A minibinder at the acidic pocket of a Bacteroidota 3'-5' exonuclease

The surface covered on this 3'-5' exonuclease from Bacteroidota ran from a helix bearing exposed aromatic side chains, across an acidic pocket, to a rim of serines and basic residues. The binder was a helical protein of 90 residues. All structures and binding changes described here came from computational prediction, and none was measured.

Target sequence: MYAIIDIETSGGNHKNGKITEVAIYKHDGKKIVEEYTTLINPQTKIDWYVKKLTGITDEMVAKAPKFHEVAKQILDITRGCIFIAHNVEFDYGFIREEYKNLGYKFERKQLCTVKLSRKLLPGKKSYSLGKLCKEIGIELEDRHRASGDALATVKLFELLLEADSGKKLIPRPVIDPNQTSLF

Starting binder: QNLTPDEQLERYRRIVNRAAEKVDERKAQGLPVSSRTERALDKLARYLYYRMKMGNNPDVERLLFGPEDDEDAGQTAQDAFDILERFLRQ

Here is the predicted structure of the unmutated complex.
Amino acid sequence: MYAIIDIETSGGNHKNGKITEVAIYKHDGKKIVEEYTTLINPQTKIDWYVKKLTGITDEMVAKAPKFHEVAKQILDITRGCIFIAHNVEFDYGFIREEYKNLGYKFERKQLCTVKLSRKLLPGKKSYSLGKLCKEIGIELEDRHRASGDALATVKLFELLLEADSGKKLIPRPVIDPNQTSLF
Amino acid sequence: QNLTPDEQLERYRRIVNRAAEKVDERKAQGLPVSSRTERALDKLARYLYYRMKMGNNPDVERLLFGPEDDEDAGQTAQDAFDILERFLRQ
């Protein structure tokens, strides 16, 4: 099982910023099987450049649940999943820091679609999500919102699964001897 | 003073926020803001957003300050900062 994740934040980095939006798509290697998307009240002001690019305002997030109010949902949907994001250090770092602030240790195996794309789809002009998707024909909607960016990352990940034909870079589900096929 | 990349990024973050406030204030007063200033603000804002998400990646500078933007061809993030710094002193 895989969890493809994108976040938006108040700006800065995981040490001085807070999460404002999360989108999570749980994927079984063939299709999306669960999704969770929410705005999050960061309990701090959003930097102007982030508001400009995301359209997420301080007023919008003031009405949203705080991180501690959604922490169980994020744990539950990501349980037993490989944590996948485009430049995974960004998204994982913020989520791990939010759990640390609650006194919890968030740990998941990680995969980065930037690094996977460099290995499995070499020779591209740019590996930023927008430019890469344009070059390989993935349609992007709602750029700079977590659900749109996460869905584009899902489509990219599906191409990466196909490109990893030797199954050497991306872990696959363990076949139960009582099952005829998982693929 | 030799700033670390993170310290320079924080300077860019501060100036973008301050310049945006001044642009809003001038527009509310019916005062003009040059297109060069508005383009610098837009470019540095986009630079910050992608640096936040992509980290210290050379693709970010090529993405935002490459030759496709003929009005500001060859401009760097520091050049955009310098334009905004001059704007704030007016």
């Amino acid at each position: 099982m895989y969890a493809i994740i994108d976040i938006e934040t108040s700006g800065g980095n995981h040490k001085n910023g807070k999460i404002t939006e999360v989108a999570i798509y749980k994927h079984d290697g063939k299709k999306i099987v669960e999704e969770y998307t929410t705005l999050i009240n960061p309990q701090t002001k959003i930097d102007w450049y982030v508001k400009k690019l995301t359209g997420i305002t301080d007023e919008m997030v003031a009405k949203a649940p705080k991180f501690h109010e959604v922490a169980k949902q994020i744990l539950d949907i990501t349980r037993g999943c490989i944590f996948i994001a485009h430049n995974v250090e960004f998204d994982y770092g913020f989520i791990r820091e939010e759990y640390k602030n609650l006194g919890y240790k968030f740990e998941r195996k990680q995969l980065c679609t930037v690094k996977l794309s460099r290995k499995l789809l070499p020779g591209k002009k740019s590996y930023s999500l927008g430019k890469l998707c344009k070059e390989i024909g993935i349609e992007l909607e709602d750029r700079h919102r977590a659900s749109g960016d996460a869905l584009a990352t899902v489509k990219l990940f599906e191409l990466l699964l196909e490109a990893d034909s030797g199954k050497k870079l991306i872990p696959r589900p363990v076949i139960d001897p009582n099952q005829t096929s998982l693929f | 003073q030799n700033l670390t990349p993170d310290e320079q990024l924080e300077r860019y973050r501060r100036i973008v926020n301050r310049a945006a406030e001044k642009v809003d204030e001038r527009k509310a007063q019916g005062l003009p803001v040059s297109s060069r200033t508005e383009r610098a603000l837009d470019k540095l804002a986009r630079y910050l957003y992608y640096r936040m998400k992509m980290g210290n990646n050379p693709d970010v500078e090529r993405l935002l300050f490459g030759p496709e933007d003929d009005e500001d061809a060859g401009q760097t993030a520091q050049d955009a900062f310098d334009i905004l710094e001059r704007f704030l002193r007016q």

Each step was made on the best design so far, called the baseline, and compared with it. The first was p.Leu48Phe, at a leucine in binder helix 2 that rested against target Tyr49. It was predicted to weaken binding. Phenylalanine kept that contact, and binder Tyr50 gained a hydrogen bond to target Arg143, so the contacts did not explain the loss. The ring may have been too bulky.

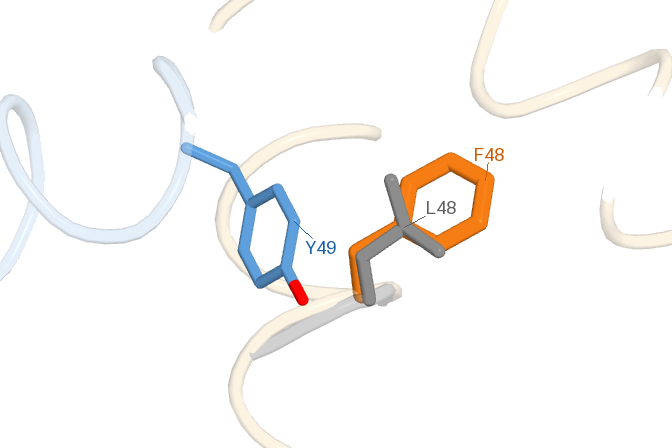
The p.Leu48Phe change beside target Tyr49, with the old side chain gray, the new one orange and the target blue. The close-ups each come from a single predicted structure, whose polar contacts are dashed; a bond that most other predictions lack is treated as absent in the text.

In binder helix 3, p.Leu63Met replaced a leucine lying against target Lys131. The prediction was neutral, and leucine stayed. Methionine touched the same lysine, apparently an equivalent nonpolar contact.

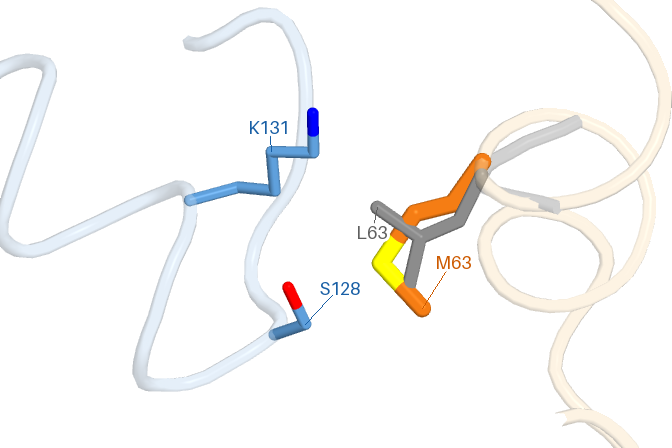
The p.Leu63Met change with target Ser128 and Lys131.

Next came p.Lys53Tyr. This helix 2 lysine formed salt bridges with target Asp6 and Glu8, hydrogen-bonded to the backbone of target Ile7 and leaned on target Phe90, while its own backbone bonded to target Asn87. The modelled interface deteriorated. Tyrosine retained only the Phe90 contact, and a new hydrogen bond from binder Glu10 to target Asn16 seemingly could not offset the loss of a positive charge in the acidic pocket.

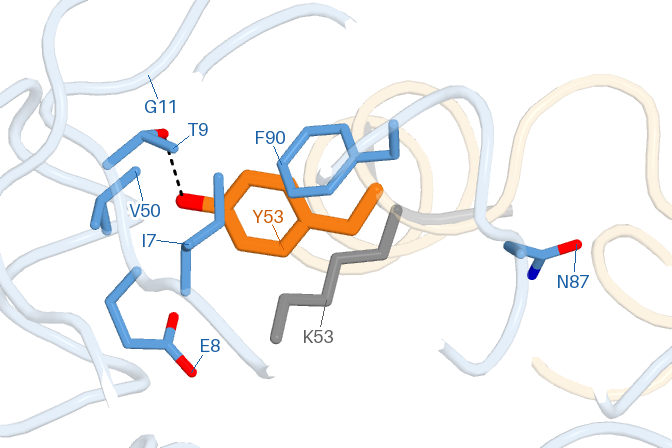
The p.Lys53Tyr change among target Ile7, Glu8, Asn87 and Phe90.

The fourth step combined p.Ala20Gln and p.Tyr49Arg. Binder Ala20, in helix 1, touched target Trp48. Binder Tyr49, in helix 2, hydrogen-bonded to target Glu8 and His144 and nestled against target Tyr49, Leu53 and Thr54. The pair was predicted to be deleterious. Glutamine still met Trp48, and arginine paired with Glu8 and kept Leu53 and His144, but lost target Tyr49 and Thr54. Binder Asp42, Ala45 and Tyr50 also lost contacts. Poorer packing without the ring was plausible, though neither change was isolated.

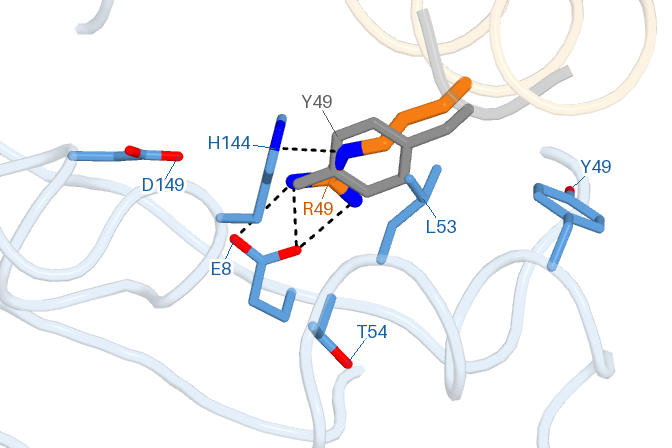
The p.Tyr49Arg change with target Glu8, Tyr49, Leu53 and His144.

The change p.Ala20Ser then altered only the alanine facing target Trp48. Predicted binding was essentially unchanged, and the baseline stood. Serine made the same contact, suggesting room for a hydroxyl but no use for one.

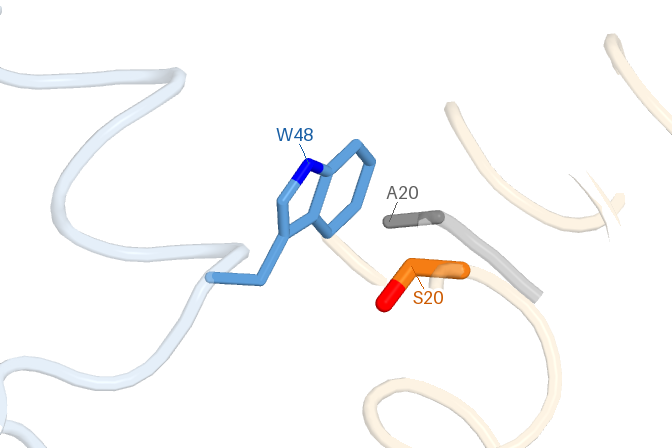
The p.Ala20Ser change beside target Trp48.

With p.Met52Tyr, a ring replaced a helix 2 methionine that touched target Gly11 and Phe90. This was predicted to strengthen binding and was carried forward. Tyrosine lay instead against target Gly12, Asn13 and Tyr49, probably because a flat ring suits the exposed backbone of a glycine loop. Farther away, binder Asp59 gained contact with target Ser126 and a hydrogen bond to the Tyr127 backbone, and binder Arg62 bonded to the backbone of target Lys125.

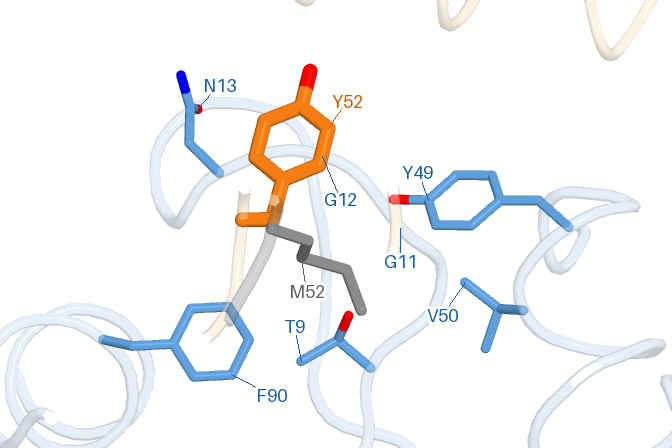
The p.Met52Tyr change with target Gly11, Gly12, Asn13, Tyr49 and Phe90.

The seventh step paired p.Asp42Glu with p.Asn57Glu. The helix 2 aspartate had a salt bridge to target Lys52, and the loop asparagine a hydrogen bond to target Arg118. The modelled interface neither improved nor deteriorated, so neither change was kept. Binder Glu57 formed a salt bridge with Arg118 and touched target Val114, whereas Glu42 found no lasting partner. Gain and loss may have cancelled.

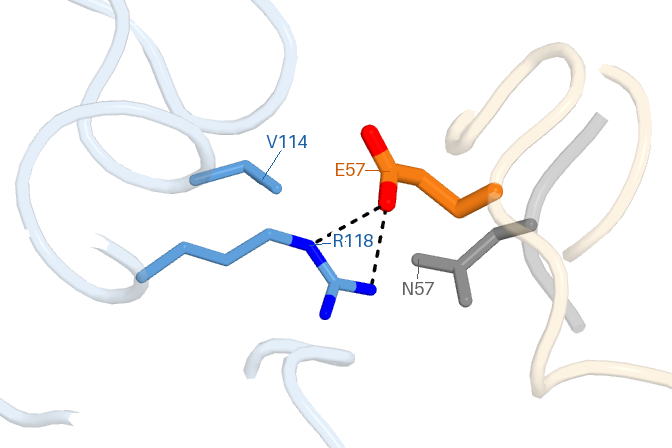
The p.Asn57Glu change near target Val114 and Arg118.

The change p.Lys53Asp reversed the charge that had paired with target Asp6 and Glu8. It was predicted to destabilize the complex. The backbone bond to target Asn87 survived, but the salt bridges vanished, and binder Asn57 and Asp59 lost contacts at the rim. The new carboxylate sat near Asp6, which probably repelled it.

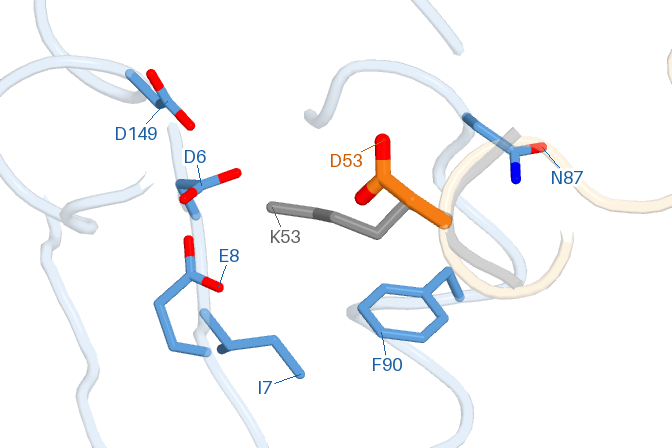
The p.Lys53Asp change among target Asp6, Glu8, Asn87 and Asp149.

The ninth step introduced p.Arg13Met and p.Tyr49Leu. Binder Arg13, in helix 1, touched target Gly12 and formed a salt bridge with Asp47, while the tyrosine bonded to target Glu8 and His144. The modelled interface deteriorated sharply. Methionine touched only target Tyr49, and leucine kept much of the packing but no hydrogen bonds. Binder Asp42 and Ala45 also parted from target Lys52 and Trp48, respectively. Stripping polar partners from two sites was the likely cause, in unknown proportions.

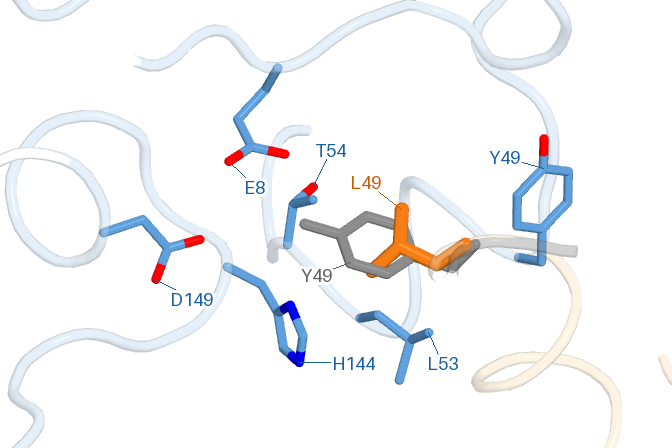
The p.Tyr49Leu change with target Glu8, Tyr49, Leu53 and His144.

In helix 2, p.Arg46Met replaced an arginine resting on target Leu53. It was predicted to be neutral and was not retained. Methionine preserved the contact, and binder Tyr50 gained a hydrogen bond to target Arg143. The leucine presumably needed only an aliphatic neighbor, which either side chain supplied.

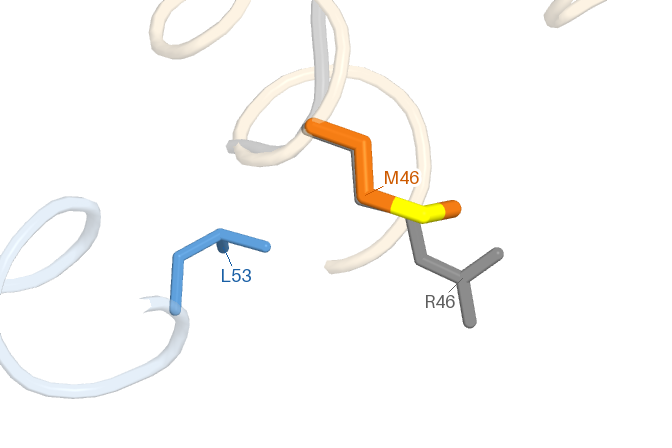
The p.Arg46Met change beside target Leu53.

Together, p.Arg13Tyr and p.Tyr52Ile replaced the arginine paired with target Asp47 and the ring lying on target Gly12, Asn13 and Tyr49. They were predicted to weaken binding greatly. Binder Tyr13 touched target Tyr49 and offered Asp47 a hydrogen bond in place of the salt bridge, while Ile52 missed Asn13. Binder Asn17, Asn57 and Asp59 lost contacts too. The missing charge, the missing flat ring or both could have been responsible.

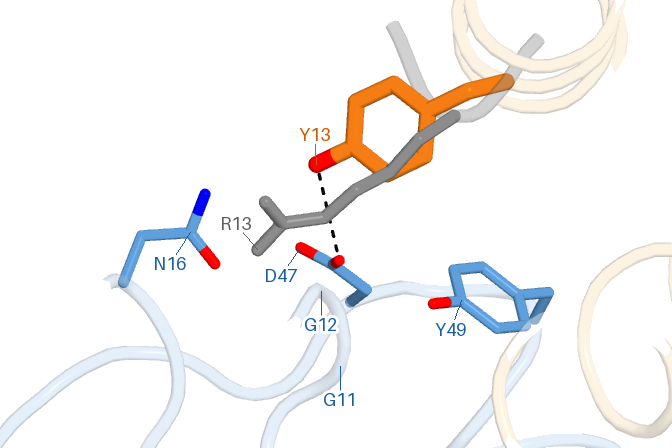
The p.Arg13Tyr change with target Gly12, Asp47 and Tyr49.

The twelfth step made p.Leu48Val and p.Tyr52Phe, at two residues that both touched target Tyr49. Predicted stability stayed about level, leaving the baseline in place. Valine kept that contact and phenylalanine lost it, while binder Arg13 acquired it. Phenylalanine still covered target Gly12 and Asn13, suggesting that the ring mattered more than its hydroxyl.

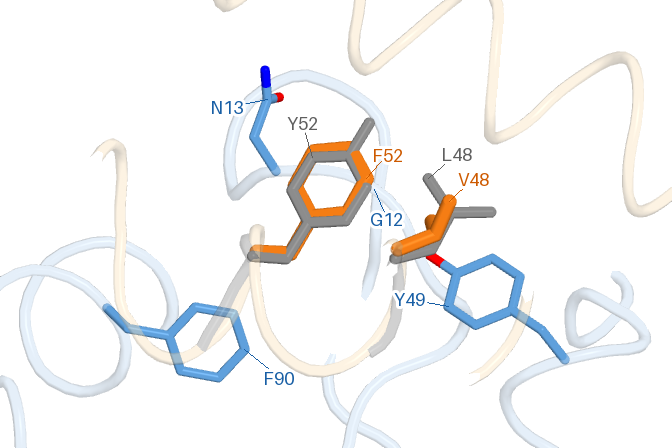
The p.Tyr52Phe and p.Leu48Val changes with target Gly12, Asn13, Tyr49 and Phe90.

The change p.Ala20Gly removed the methyl group that touched target Trp48. It was predicted to be beneficial and entered the baseline. The glycine backbone hydrogen-bonded to Trp48, binder Asn17 and Asp24 closed against the tryptophan, and Asp24 also bonded to it. Binder Ala45 lost its contact there, and Asp42 let go of target Lys52. Although glycine usually costs helix stability, here it seemed to let the indole approach helix 1 more closely than alanine or serine had.

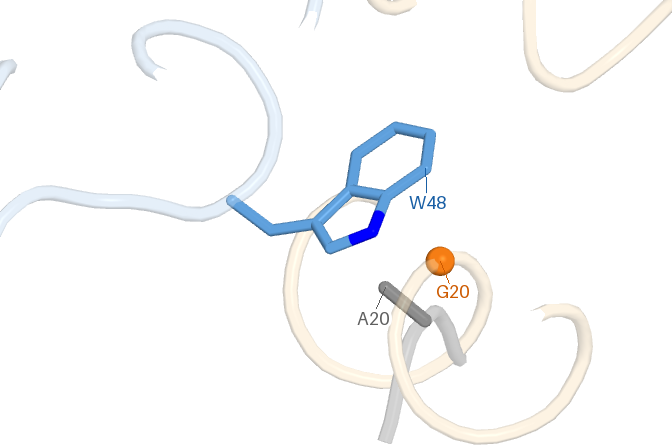
The p.Ala20Gly change beside target Trp48.

The next step joined p.Leu48Val to p.Leu63Asp, at leucines touching target Tyr49 and Lys131, respectively. The modelled interface improved, and both changes were kept. Binder Asp63 stayed against Lys131 and added hydrogen bonds to target Ser126 and Ser128. Target Tyr49 remained against binder Val48, gaining binder Val16 and losing Tyr52, while binder Tyr49 lost its hydrogen bond to target His144. A carboxylate plausibly suited the polar, basic rim, but it was not tested without the valine.

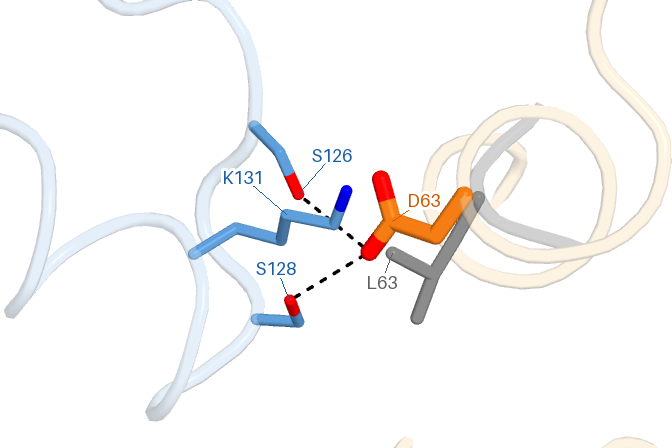
The p.Leu63Asp change with target Ser126, Ser128 and Lys131.

In helix 1, p.Val16Phe enlarged a side chain set against target Trp48 and Tyr49. This was predicted to destabilize the complex severely, and valine stayed. Phenylalanine touched the same residues, so the contacts alone gave no explanation. Crowding against the two target rings was a reasonable inference.

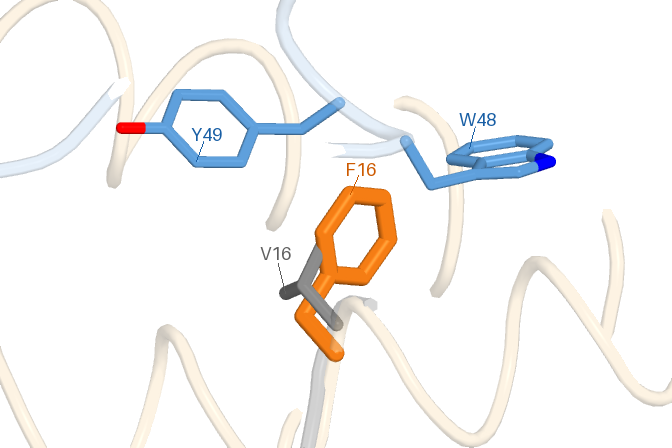
The p.Val16Phe change with target Trp48 and Tyr49.

The best design overall carried p.Ala20Gly, p.Leu48Val, p.Met52Tyr and p.Leu63Asp. It was predicted to bind far better than the starting binder, with a confidently modelled interface.

Final binder: QNLTPDEQLERYRRIVNRAGEKVDERKAQGLPVSSRTERALDKLARYVYYRYKMGNNPDVERDLFGPEDDEDAGQTAQDAFDILERFLRQ

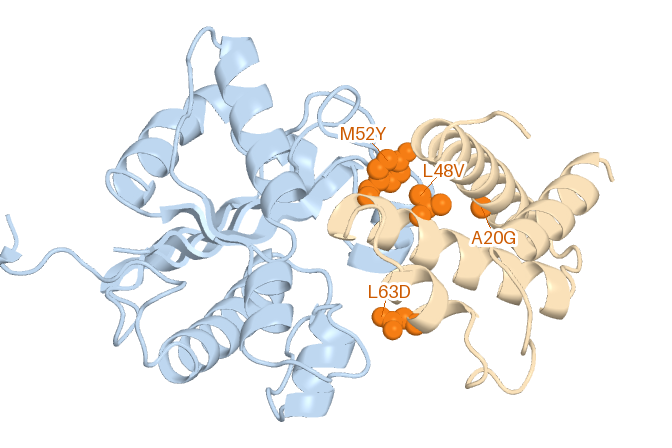
The whole final complex, with the target pale blue, the binder pale orange and side chains that differ from the start as orange spheres.

At the acidic pocket, the predictions favored lysine at binder position 53 over an aromatic or acidic residue. They also favored keeping binder Tyr49 against target Glu8 and His144, and binder Arg13 against target Asp47, although that evidence came from paired changes. Position 52 preferred an aromatic ring over the target's glycine loop, and aspartate at 63, introduced with valine at 48, suited the serine-lined rim. Around target Trp48 and Tyr49, the predictions favored compact binder residues: glycine at 20, valine at 16, and valine or leucine at 48. They argued against phenylalanine at 16 or 48, and against trading the charged and hydrogen-bonding partners of the target's carboxylates for nonpolar side chains.